# Fitting a minibinder to bacterial phosphoglycolate phosphatase

This site on bacterial phosphoglycolate phosphatase poses a mixed chemical problem. Its glycine-rich loops offer polar backbone and few side chains to grip, while a helix sets nonpolar groups beside acidic ones. A binder must cover the nonpolar surface and compensate for the water it strips from polar atoms.

The target sequence is: MFSPRALAFDLDGTLIDTRPDIAAACNHALVLSGRRELRPEVIARYVGDGARRLVARAAGLTDVDAELDPIVESFVAYYLEHPVVHTTWMPHAQAMLDALQGVPLAVCTNKPSTVAERVLRTLGVFDRFATVVGGGDTPEGKPSGQPMELVASRLDVPCKAMIIIGDGTQDVLAGRAVGARTIAVSCGYTSVADLRRANPDVIVDTLAEVAPIVERWRESTVRTRSLV

The starting minibinder, 83 residues long, is: MSERERRIIAAGIAMARDMGDESFAGFLENFPHYDPKLTEEELERLEELAEAFAASDDPEEKERIFDEFKAVIDFRFMKDNYL

Modelled complex:
Amino acid sequence: MFSPRALAFDLDGTLIDTRPDIAAACNHALVLSGRRELRPEVIARYVGDGARRLVARAAGLTDVDAELDPIVESFVAYYLEHPVVHTTWMPHAQAMLDALQGVPLAVCTNKPSTVAERVLRTLGVFDRFATVVGGGDTPEGKPSGQPMELVASRLDVPCKAMIIIGDGTQDVLAGRAVGARTIAVSCGYTSVADLRRANPDVIVDTLAEVAPIVERWRESTVRTRSLV
Amino acid sequence: MSERERRIIAAGIAMARDMGDESFAGFLENFPHYDPKLTEEELERLEELAEAFAASDDPEEKERIFDEFKAVIDFRFMKDNYL
């Protein structure tokens, strides 16, 4: 019988769109190095393989060039000072959180926990979450199940009683690793084809679909138990 | 991971626990798993801060030293692991 005891959310590409601030930090570092700015959509394509590789591609350097070190330094310093300037809520994210009642909400992100906390406090929503598990809080990040195990431990709930909601294959895989239910969101940064290959329990096109699905899972569990 | 790095991490965990920061102590227990690329300058600074912390009897000074130790570690983690 499934009775959801907690919901865990990814941040980047799920609740919030952080790529504009990543692009701003990258362009700041490029200009300081004597280079021209790039369009934000070009920079966004470089995200995913680490800050050093992102900056190397943007600067026209190899990721082993020593000239890269001060540019990466400037990038990270700027981003840490300005993590929430252009960052916006993903569509329907706030309404979804408002609709989810009676169940603890958590963040489960590979974003470093100190940065994730600052972002959530700046957005005025940190206190909406019973716990925030970020990069560095476990020996391995997602797709390992360890971050979800830590959420479960902090909230004193079984892993199998959790739902993870995220736009990355790492979210689906982390949830599956611990027997949590998985809602994949296709409106973020990962293609539907890739999400399907990770085998989520549900794929939704928008966050507006999340609360109805959670309620249907609750109702199905309650109705089944009443009939037995 | 070098003996020098292991000593720095162990000192940081001890500092965190002395300051009651169990969250950062836990972070440091995980930090070696991320294969941190600490530079010579970063290692030297962390050693200086750990030595200054151990030598201090002033709670306010210890807090400032610990805050700087955390900042060096957090900045390295960001450079290596985020994005």
């Amino acid at each position: 019988m499934f009775s959801p005891r907690a919901l865990a959310f990814d941040l980047d590409g799920t609740l919030i769109d952080t790529r504009p601030d990543i692009a701003a930090a990258c362009n700041h570092a490029l200009v300081l190095s004597g280079r021209r700015e790039l369009r934000p959509e070009v920079i966004a394509r470089y995200v995913g393989d680490g800050a050093r590789r992102l900056v190397a591609r943007a600067a026209g350097l190899t990721d082993v060039d020593a000239e890269l070190d001060p540019i990466v330094e400037s990038f990270v310093a700027y981003y840490l000072e300005h993590p929430v300037v252009h960052t916006t809520w993903m569509p329907h994210a706030q309404a979804m959180l408002d609709a989810l009642q009676g169940v603890p909400l958590a963040v489960c992100t590979n974003k470093p926990s100190t940065v994730a906390e600052r972002v959530l406090r700046t957005l005025g929503v940190f206190d909406r979450f019973a716990t925030v598990v970020g990069g560095g809080d476990t020996p391995e990040g997602k797709p390992s199940g360890q971050p979800m195990e830590l959420v479960a431990s902090r909230l004193d709930v079984p892993c199998k009683a959790m739902i993870i909601i995220g736009d990355g294959t790492q979210d689906v895989l982390a949830g599956r690793a611990v027997g949590a239910r998985t809602i994949a969101v296709s409106c973020g940064y990962t293609s539907v084809a890739d999400l399907r290959r990770a085998n989520p329990d549900v794929i939704v096109d928008t966050l507006a679909e999340v609360a109805p699905i959670v309620e249907r899972w609750r109702e199905s569990t309650v109705r089944t138990r009443s009939l037995v | 991971m070098s003996e020098r790095e292991r000593r720095i991490i162990a000192a940081g965990i001890a500092m965190a626990r002395d300051m009651g920061d169990e969250s950062f102590a836990g972070f440091l227990e995980n930090f070696p798993h991320y294969d941190p690329k600490l530079t010579e300058e970063e290692l030297e600074r962390l050693e200086e801060l750990a030595e200054a912390f151990a030598a201090s009897d002033d709670p306010e000074e210890k807090e400032r030293i610990f805050d700087e130790f955390k900042a060096v570690i957090d900045f390295r983690f960001m450079k290596d692991n985020y994005l």

All structures and binding effects here are predictions from computer-built interfaces, not measurements. Each variant is compared with the parent sequence, the best design up to that point.

## 1. L83F

The binder's C-terminal L83 rests against target I22, A51 and F75, and its backbone hydrogen-bonds to that of target G48, D49 and G50. The thing to know about L83F is that it strengthens the predicted interaction.

The ring keeps all three nonpolar partners and adds target Y79, although only the G48 backbone bond persists in this model. Fuller occupation of a hydrophobic pocket is the likely benefit. F83 is carried forward.

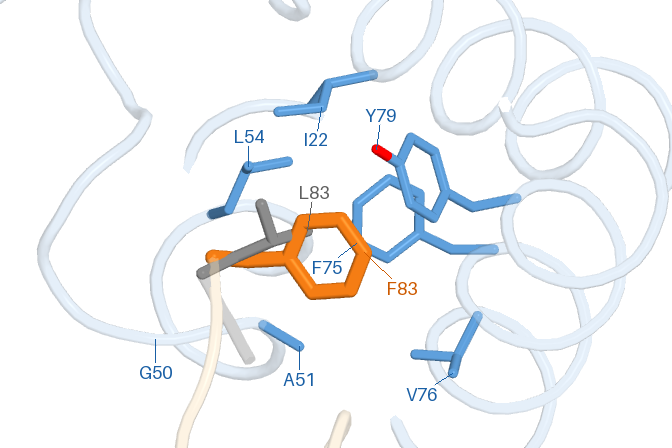
L83F is shown among target I22, A51, F75 and Y79, with the old side chain gray, the new one orange and target residues blue. These views use one predicted model apiece and draw its polar contacts as dashes; only those that persist from model to model count as bonds in the text.

## 2. Y34D

Y34, in binder helix 2, lies against target G136, P139 and E140 and hydrogen-bonds to the backbone of T138 and G141. Y34D is predicted to leave the binder holding the target far less tightly.

No reliable bound arrangement emerges. Aspartate is probably too short to replace tyrosine's contacts, and it brings negative charge toward target E140. The parent sequence stands.

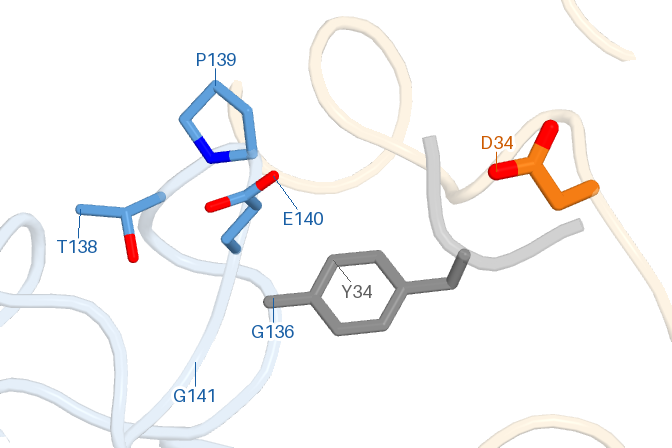
Y34D is laid onto the parent's pose beside target G136 and T138 through G141.

## 3. D74G and F77V

In binder helix 4, D74 hydrogen-bonds to target T114, while F77 covers target P112, G135 and G136. The variant combining D74G and F77V is expected to bind far less tightly than the parent sequence.

Its placement on the target is uncertain. Glycine removes a hydrogen-bonding group and tends to loosen helices, while valine cannot span what a ring covers. Either could be responsible, and neither is kept.

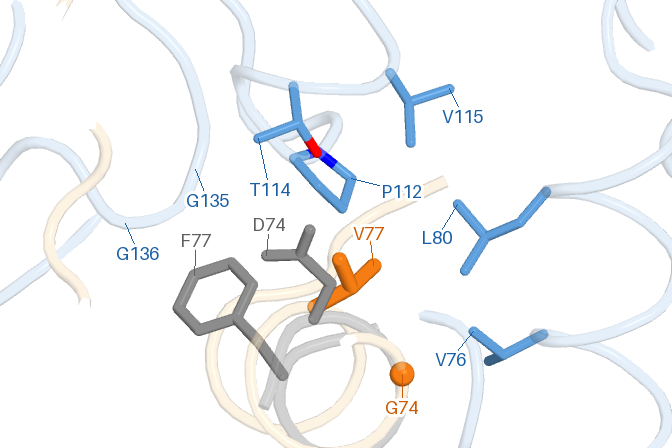
F77V and D74G appear with target P112, T114, G135 and G136.

## 4. F75K

Binder F75 lies along a target helix, touching E73, V76, A77 and L80. The main point about F75K is that it greatly weakens the modelled interaction.

The variant has no dependable pose from which to read contacts. In this parent sequence, the ring may provide a hold on the helix that the binder cannot spare. F75 stays.

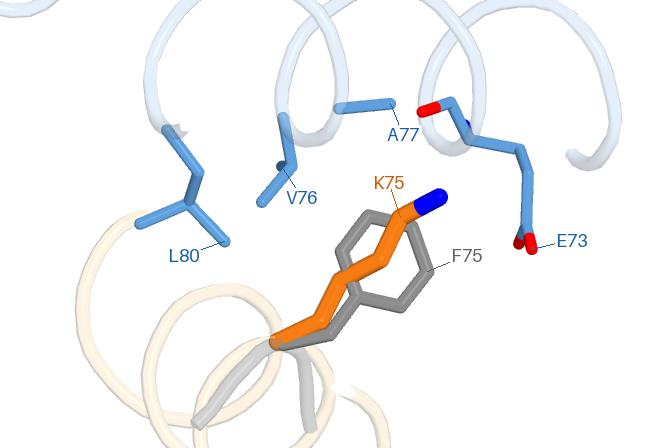
F75K is superimposed on the parent's pose near target E73, V76, A77 and L80.

## 5. N30D and F77Y

Binder N30 hydrogen-bonds to the backbone of target G136 and D137 and touches T138 and P139; binder F77 meets target P112, G135 and G136. Together, N30D and F77Y leave predicted binding much weaker.

The model cannot place this variant with confidence. Aspartate lacks asparagine's hydrogen-bond donor and may repel target D137, while tyrosine's hydroxyl may crowd a close fit. The effects cannot be separated, and both swaps are dropped.

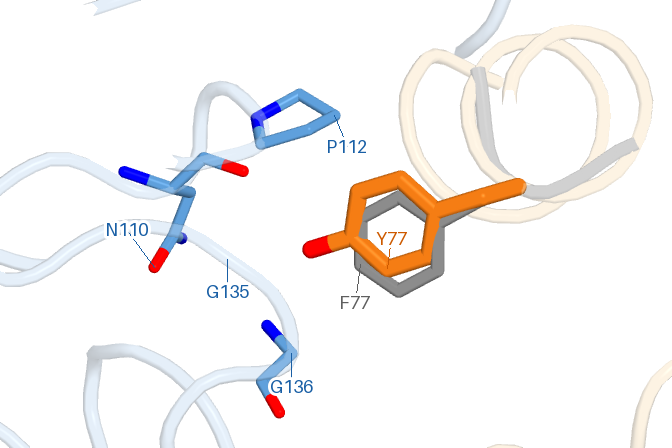
F77Y is overlaid on the parent's pose with target N110, P112, G135 and G136.

## 6. M78L

Binder M78 touches target Y79, L80 and P112. Taken alone, the M78L variant may well bind as tightly as the parent sequence, according to the prediction.

Leucine keeps target L80 and P112 and trades Y79 for V76, while binder F75 loses touch with target L80. The patch seems to accept either nonpolar shape. With no clear gain, M78 remains.

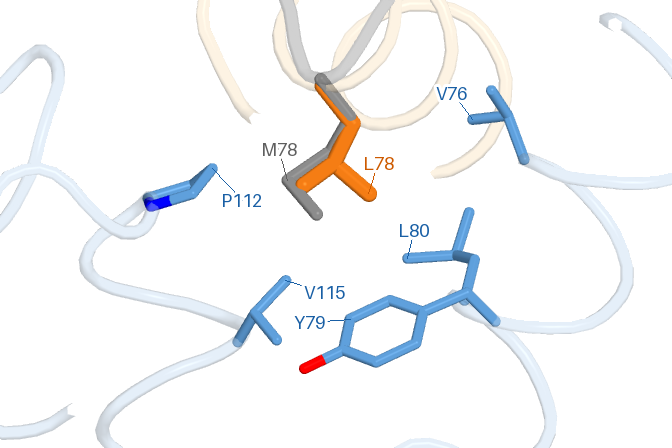
M78L is drawn among target V76, Y79, L80, P112 and V115.

## 7. Y34H

Binder Y34 spans the target loop from G136 to G141, making two hydrogen bonds to its backbone. What matters about Y34H is that it weakens the computed interaction.

Histidine touches only target G136, and binder N30 loses its hydrogen bond to that residue. The smaller ring apparently cannot reach across the loop. The parent sequence is unchanged.

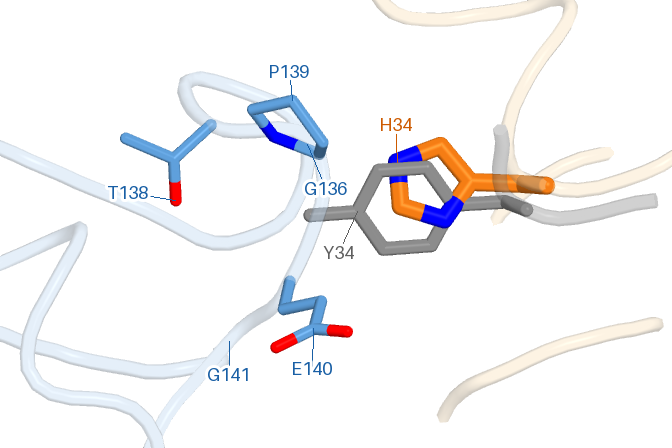
Y34H is shown against target G136, T138, P139, E140 and G141.

## 8. F27I and Y34F

Binder F27 leans on target G136, part of the loop that binder Y34 engages. With F27I and Y34F, the binder is predicted to hold the target less tightly.

I27 still meets G136. F34 retains target G136 and P139 but loses E140 and both hydrogen bonds, and binder Y82 loses its bond to target K111. The missing hydroxyl is a plausible cause, though F27I may contribute. Neither swap is retained.

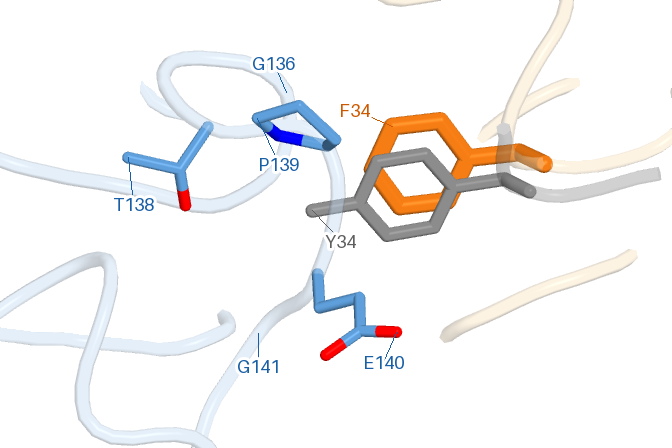
Y34F appears beside target G136 and T138 through G141.

## 9. Y34R

Binder Y34 offers the loop around target P139 both a flat ring and a hydroxyl. On its own, the Y34R variant is expected to bind far less tightly than the parent sequence.

No trustworthy pose results. Arginine has length and hydrogen-bond donors, but its flexible, charged side chain probably cannot reproduce tyrosine's fit, even with target E140 nearby. Y34 is kept.

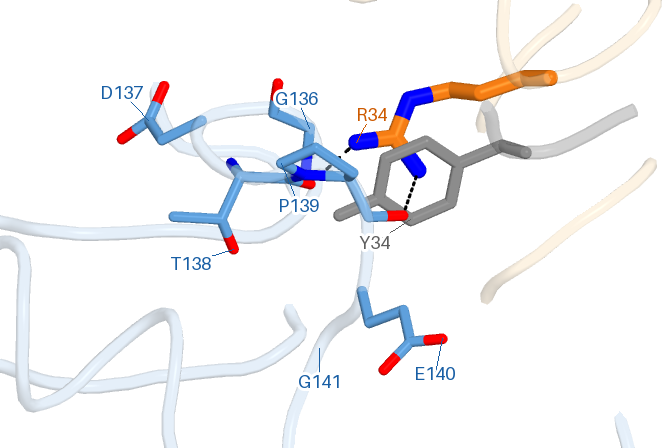
Y34R is drawn with the target loop from G136 to G141.

## 10. A71F and K79L

In binder helix 4, A71 makes no lasting target contact, while K79 touches target V72 and V76 and forms a salt bridge with E73. The thing to know about A71F with K79L is that the pair strengthens the predicted interaction.

F71 reaches target A77, L80 and E81, and L79 lies against E73 and V76. Added nonpolar coverage of the helix probably outweighs the lost salt bridge, although this comparison cannot divide the credit. Both swaps enter the parent sequence.

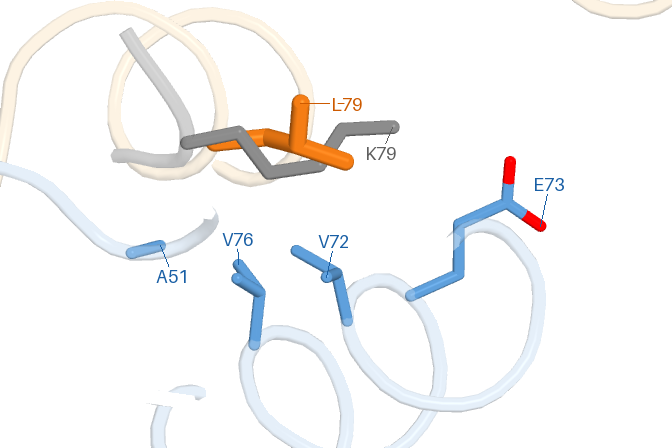
K79L is shown near target A51, V72, E73 and V76.

## 11. F71N and F75L

Binder F71 covers target A77, L80 and E81, and binder F75 covers E73, V76 and A77. Probably, F71N and F75L leave the binder attached less tightly, as modelled.

N71 only grazes target L80, while L75 keeps V76 and A77 but loses E73. Shrinking both side chains likely uncovers too much of the helix. The variant is set aside.

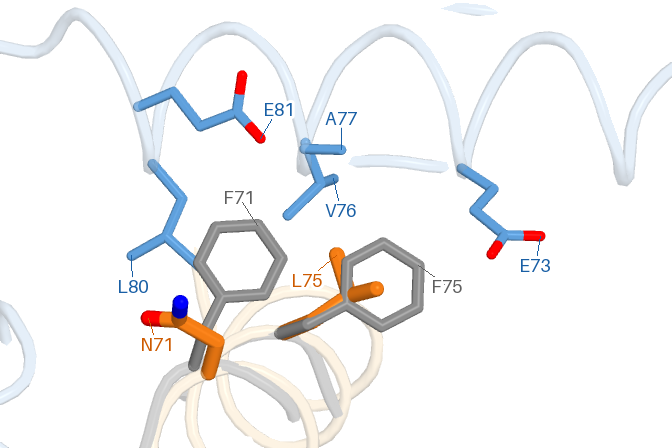
F75L and F71N appear along target E73, V76, A77, L80 and E81.

## 12. H33Y and F75Q

Binder H33 touches target P139, and binder F75 sits on target E73, V76 and A77. By prediction, the variant with H33Y and F75Q may well bind less tightly than the parent sequence.

Y33 still meets P139, while Q75 touches target V76 and L80 and hydrogen-bonds to the E73 backbone. That neutral bond may not repay the loss of the ring, or tyrosine may suit position 33 poorly. Neither swap goes forward.

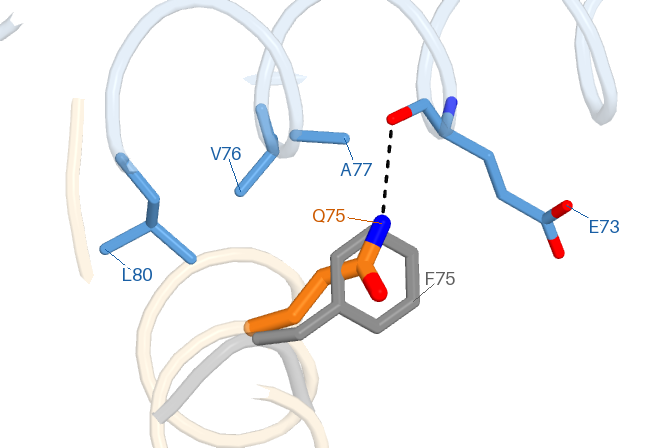
F75Q is drawn beside target E73, V76, A77 and L80.

## 13. N81H

N81, at the end of binder helix 4, has no persistent target partner. The point about N81H is that it leaves the predicted interaction essentially alone.

Histidine finds no partner either, which probably explains the indifference. Elsewhere, a hydrogen bond to target G136 passes from binder N30 to Y34. The parent sequence keeps N81.

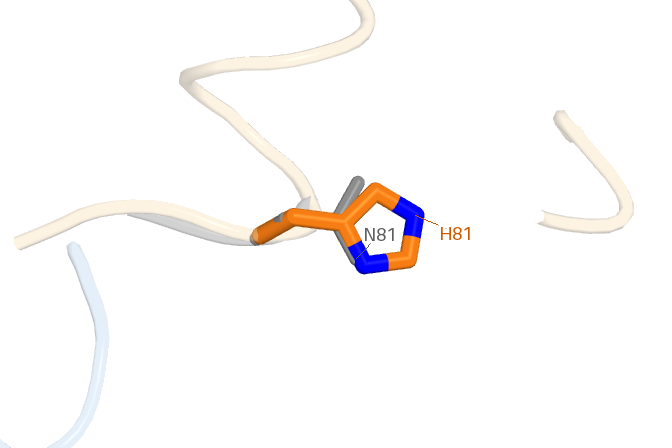
N81H is shown with no target residue close enough to draw.

## 14. H33M

Binder H33 has a single target partner, P139. In the model, H33M leaves the binder gripping the target less tightly.

Methionine also touches P139, so the local contacts do not explain the result. A distant backbone bond between binder Y82 and target A51 disappears, but its link to the swap is unclear. H33 stays.

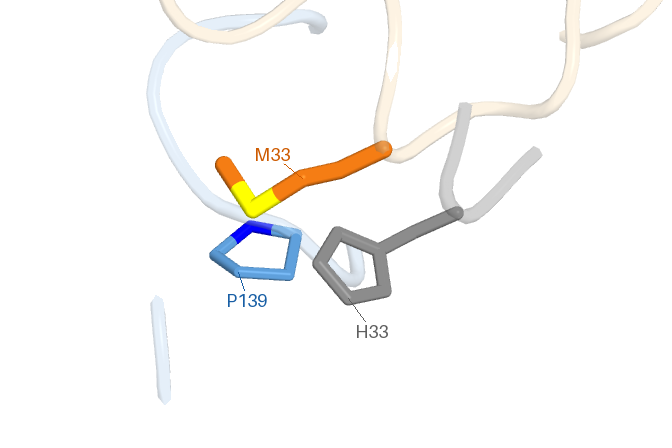
H33M appears next to target P139.

## 15. F83L

Binder F83 nestles among target I22, A51, F75 and Y79, with backbone bonds to G48, D49 and G50 in the current parent. Taken alone, the F83L variant is expected to bind less tightly than the parent sequence.

Leucine contacts target A51 and V72 and keeps only the G50 bond. This reversal agrees with the first variant, suggesting that the larger ring seats the terminus better. F83 is retained.

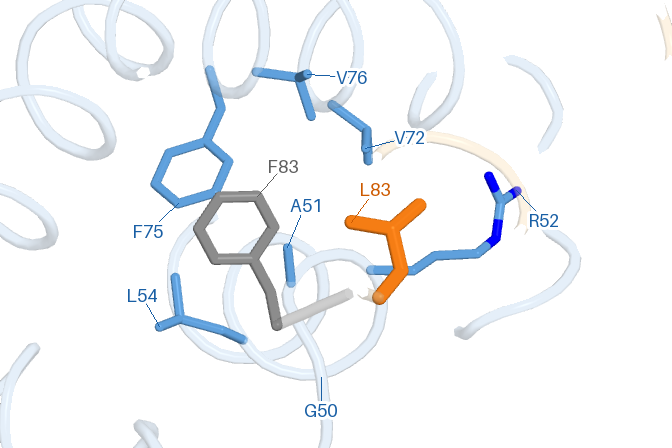
F83L is drawn among target G50, A51, V72, F75 and V76.

## 16. F71I

Binder F71 lies across target A77, L80 and E81. The thing to note about F71I is that it weakens the computed interaction.

Isoleucine merely brushes L80, and binder F83 loses its backbone bond to target D49. This single swap suggests that position 71 needs the ring's reach as well as its hydrophobicity. F71 remains.

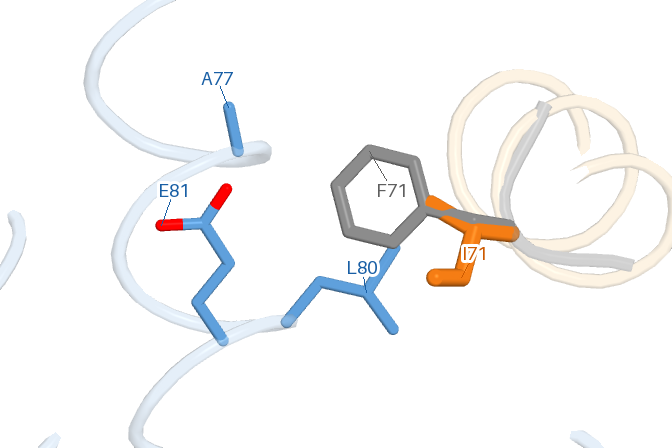
F71I is shown facing target A77, L80 and E81.

## 17. F75K

Binder F75, now flanked by F71 and L79, touches target E73, V76 and A77. Here F75K is predicted to leave the binder holding the target more tightly.

Lysine keeps those partners, adds target L80 and forms a salt bridge with E73. The same swap fares very poorly in variant 4, whose parent differs only at positions 71 and 79. F71 may now secure the helix, while the removal of K79 may free E73 to pair with another lysine. K75 joins the parent sequence.

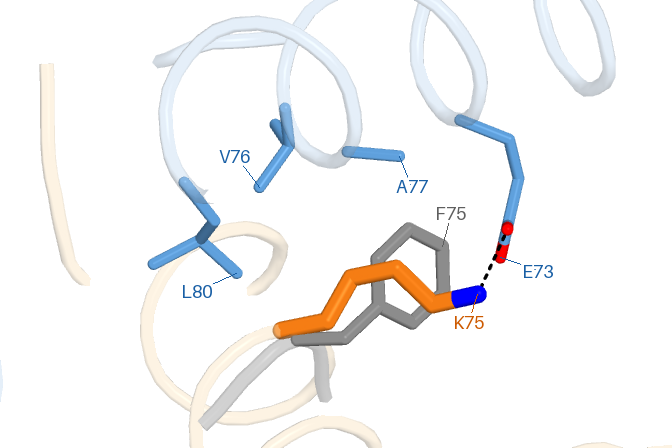
F75K appears with target E73, V76, A77 and L80.

## 18. E42R

E42, in binder helix 3, sits near target E73, which is also negatively charged. By itself, the E42R variant is expected to bind far less tightly than the parent sequence.

No convincing pose emerges, so contacts cannot explain the loss. Reversing the charge might relieve repulsion, but arginine could also compete with binder K75 or disturb the binder's own fold. E42 is kept.

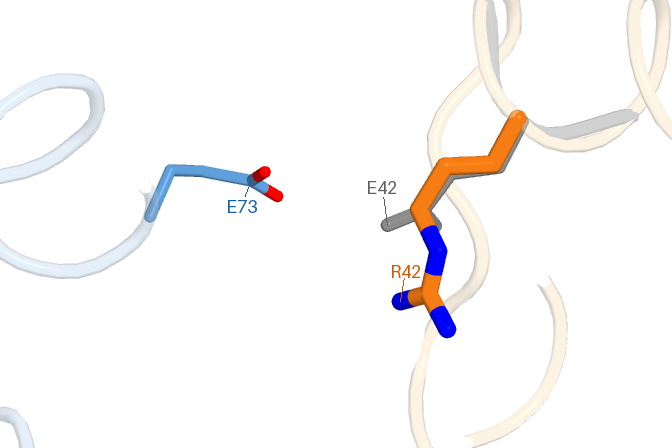
E42R is laid onto the parent's pose near target E73.

## What the target wants from a binder

The best design is variant 17, which carries A71F, F75K, K79L and L83F. Its interface is modelled with confidence, and its predicted binding is far better than that of the starting design.

Its sequence is: MSERERRIIAAGIAMARDMGDESFAGFLENFPHYDPKLTEEELERLEELAEAFAASDDPEEKERIFDEFKFVIDKRFMLDNYF

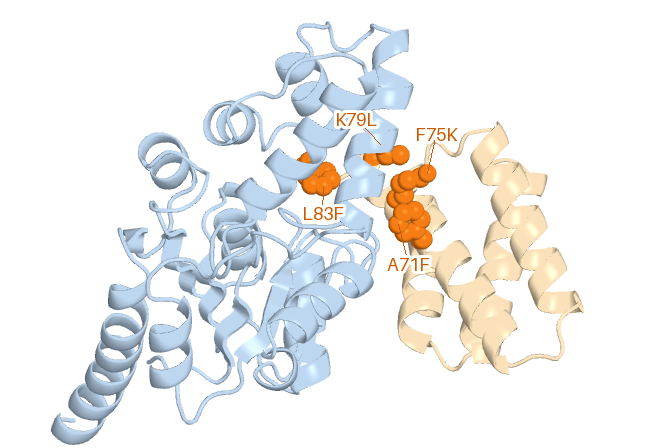
The whole complex shows the target in pale blue and the binder in pale orange, with side chains changed from the start as orange spheres.

At the target loop from G135 to G141, the predictions favor tyrosine at binder position 34, where one side chain supplies both a ring and hydrogen bonds to the backbone. They also prefer histidine to methionine at 33. Binder F27, N30, D74 and F77 contact this loop or nearby target residues and seem worth preserving, although each is changed only as part of a pair.

Along the target helix from V72 to E81, they favor a far-reaching aromatic ring at binder position 71, accompanied by leucine at 79, with either methionine or leucine at 78. Lysine at 75 pairs with target E73, but is favored only in the parent that has F71 and L79. At the binder's terminus, phenylalanine at 83 is preferred for the nonpolar pocket, beside an unvaried Y82 that hydrogen-bonds to target D12 and A51.

The predictions argue against smaller side chains at binder positions 71 and 83, against replacing Y34, and against putting arginine at 42 merely because E42 lies near a like charge. They also favor retrying a rejected swap once its neighbors have changed.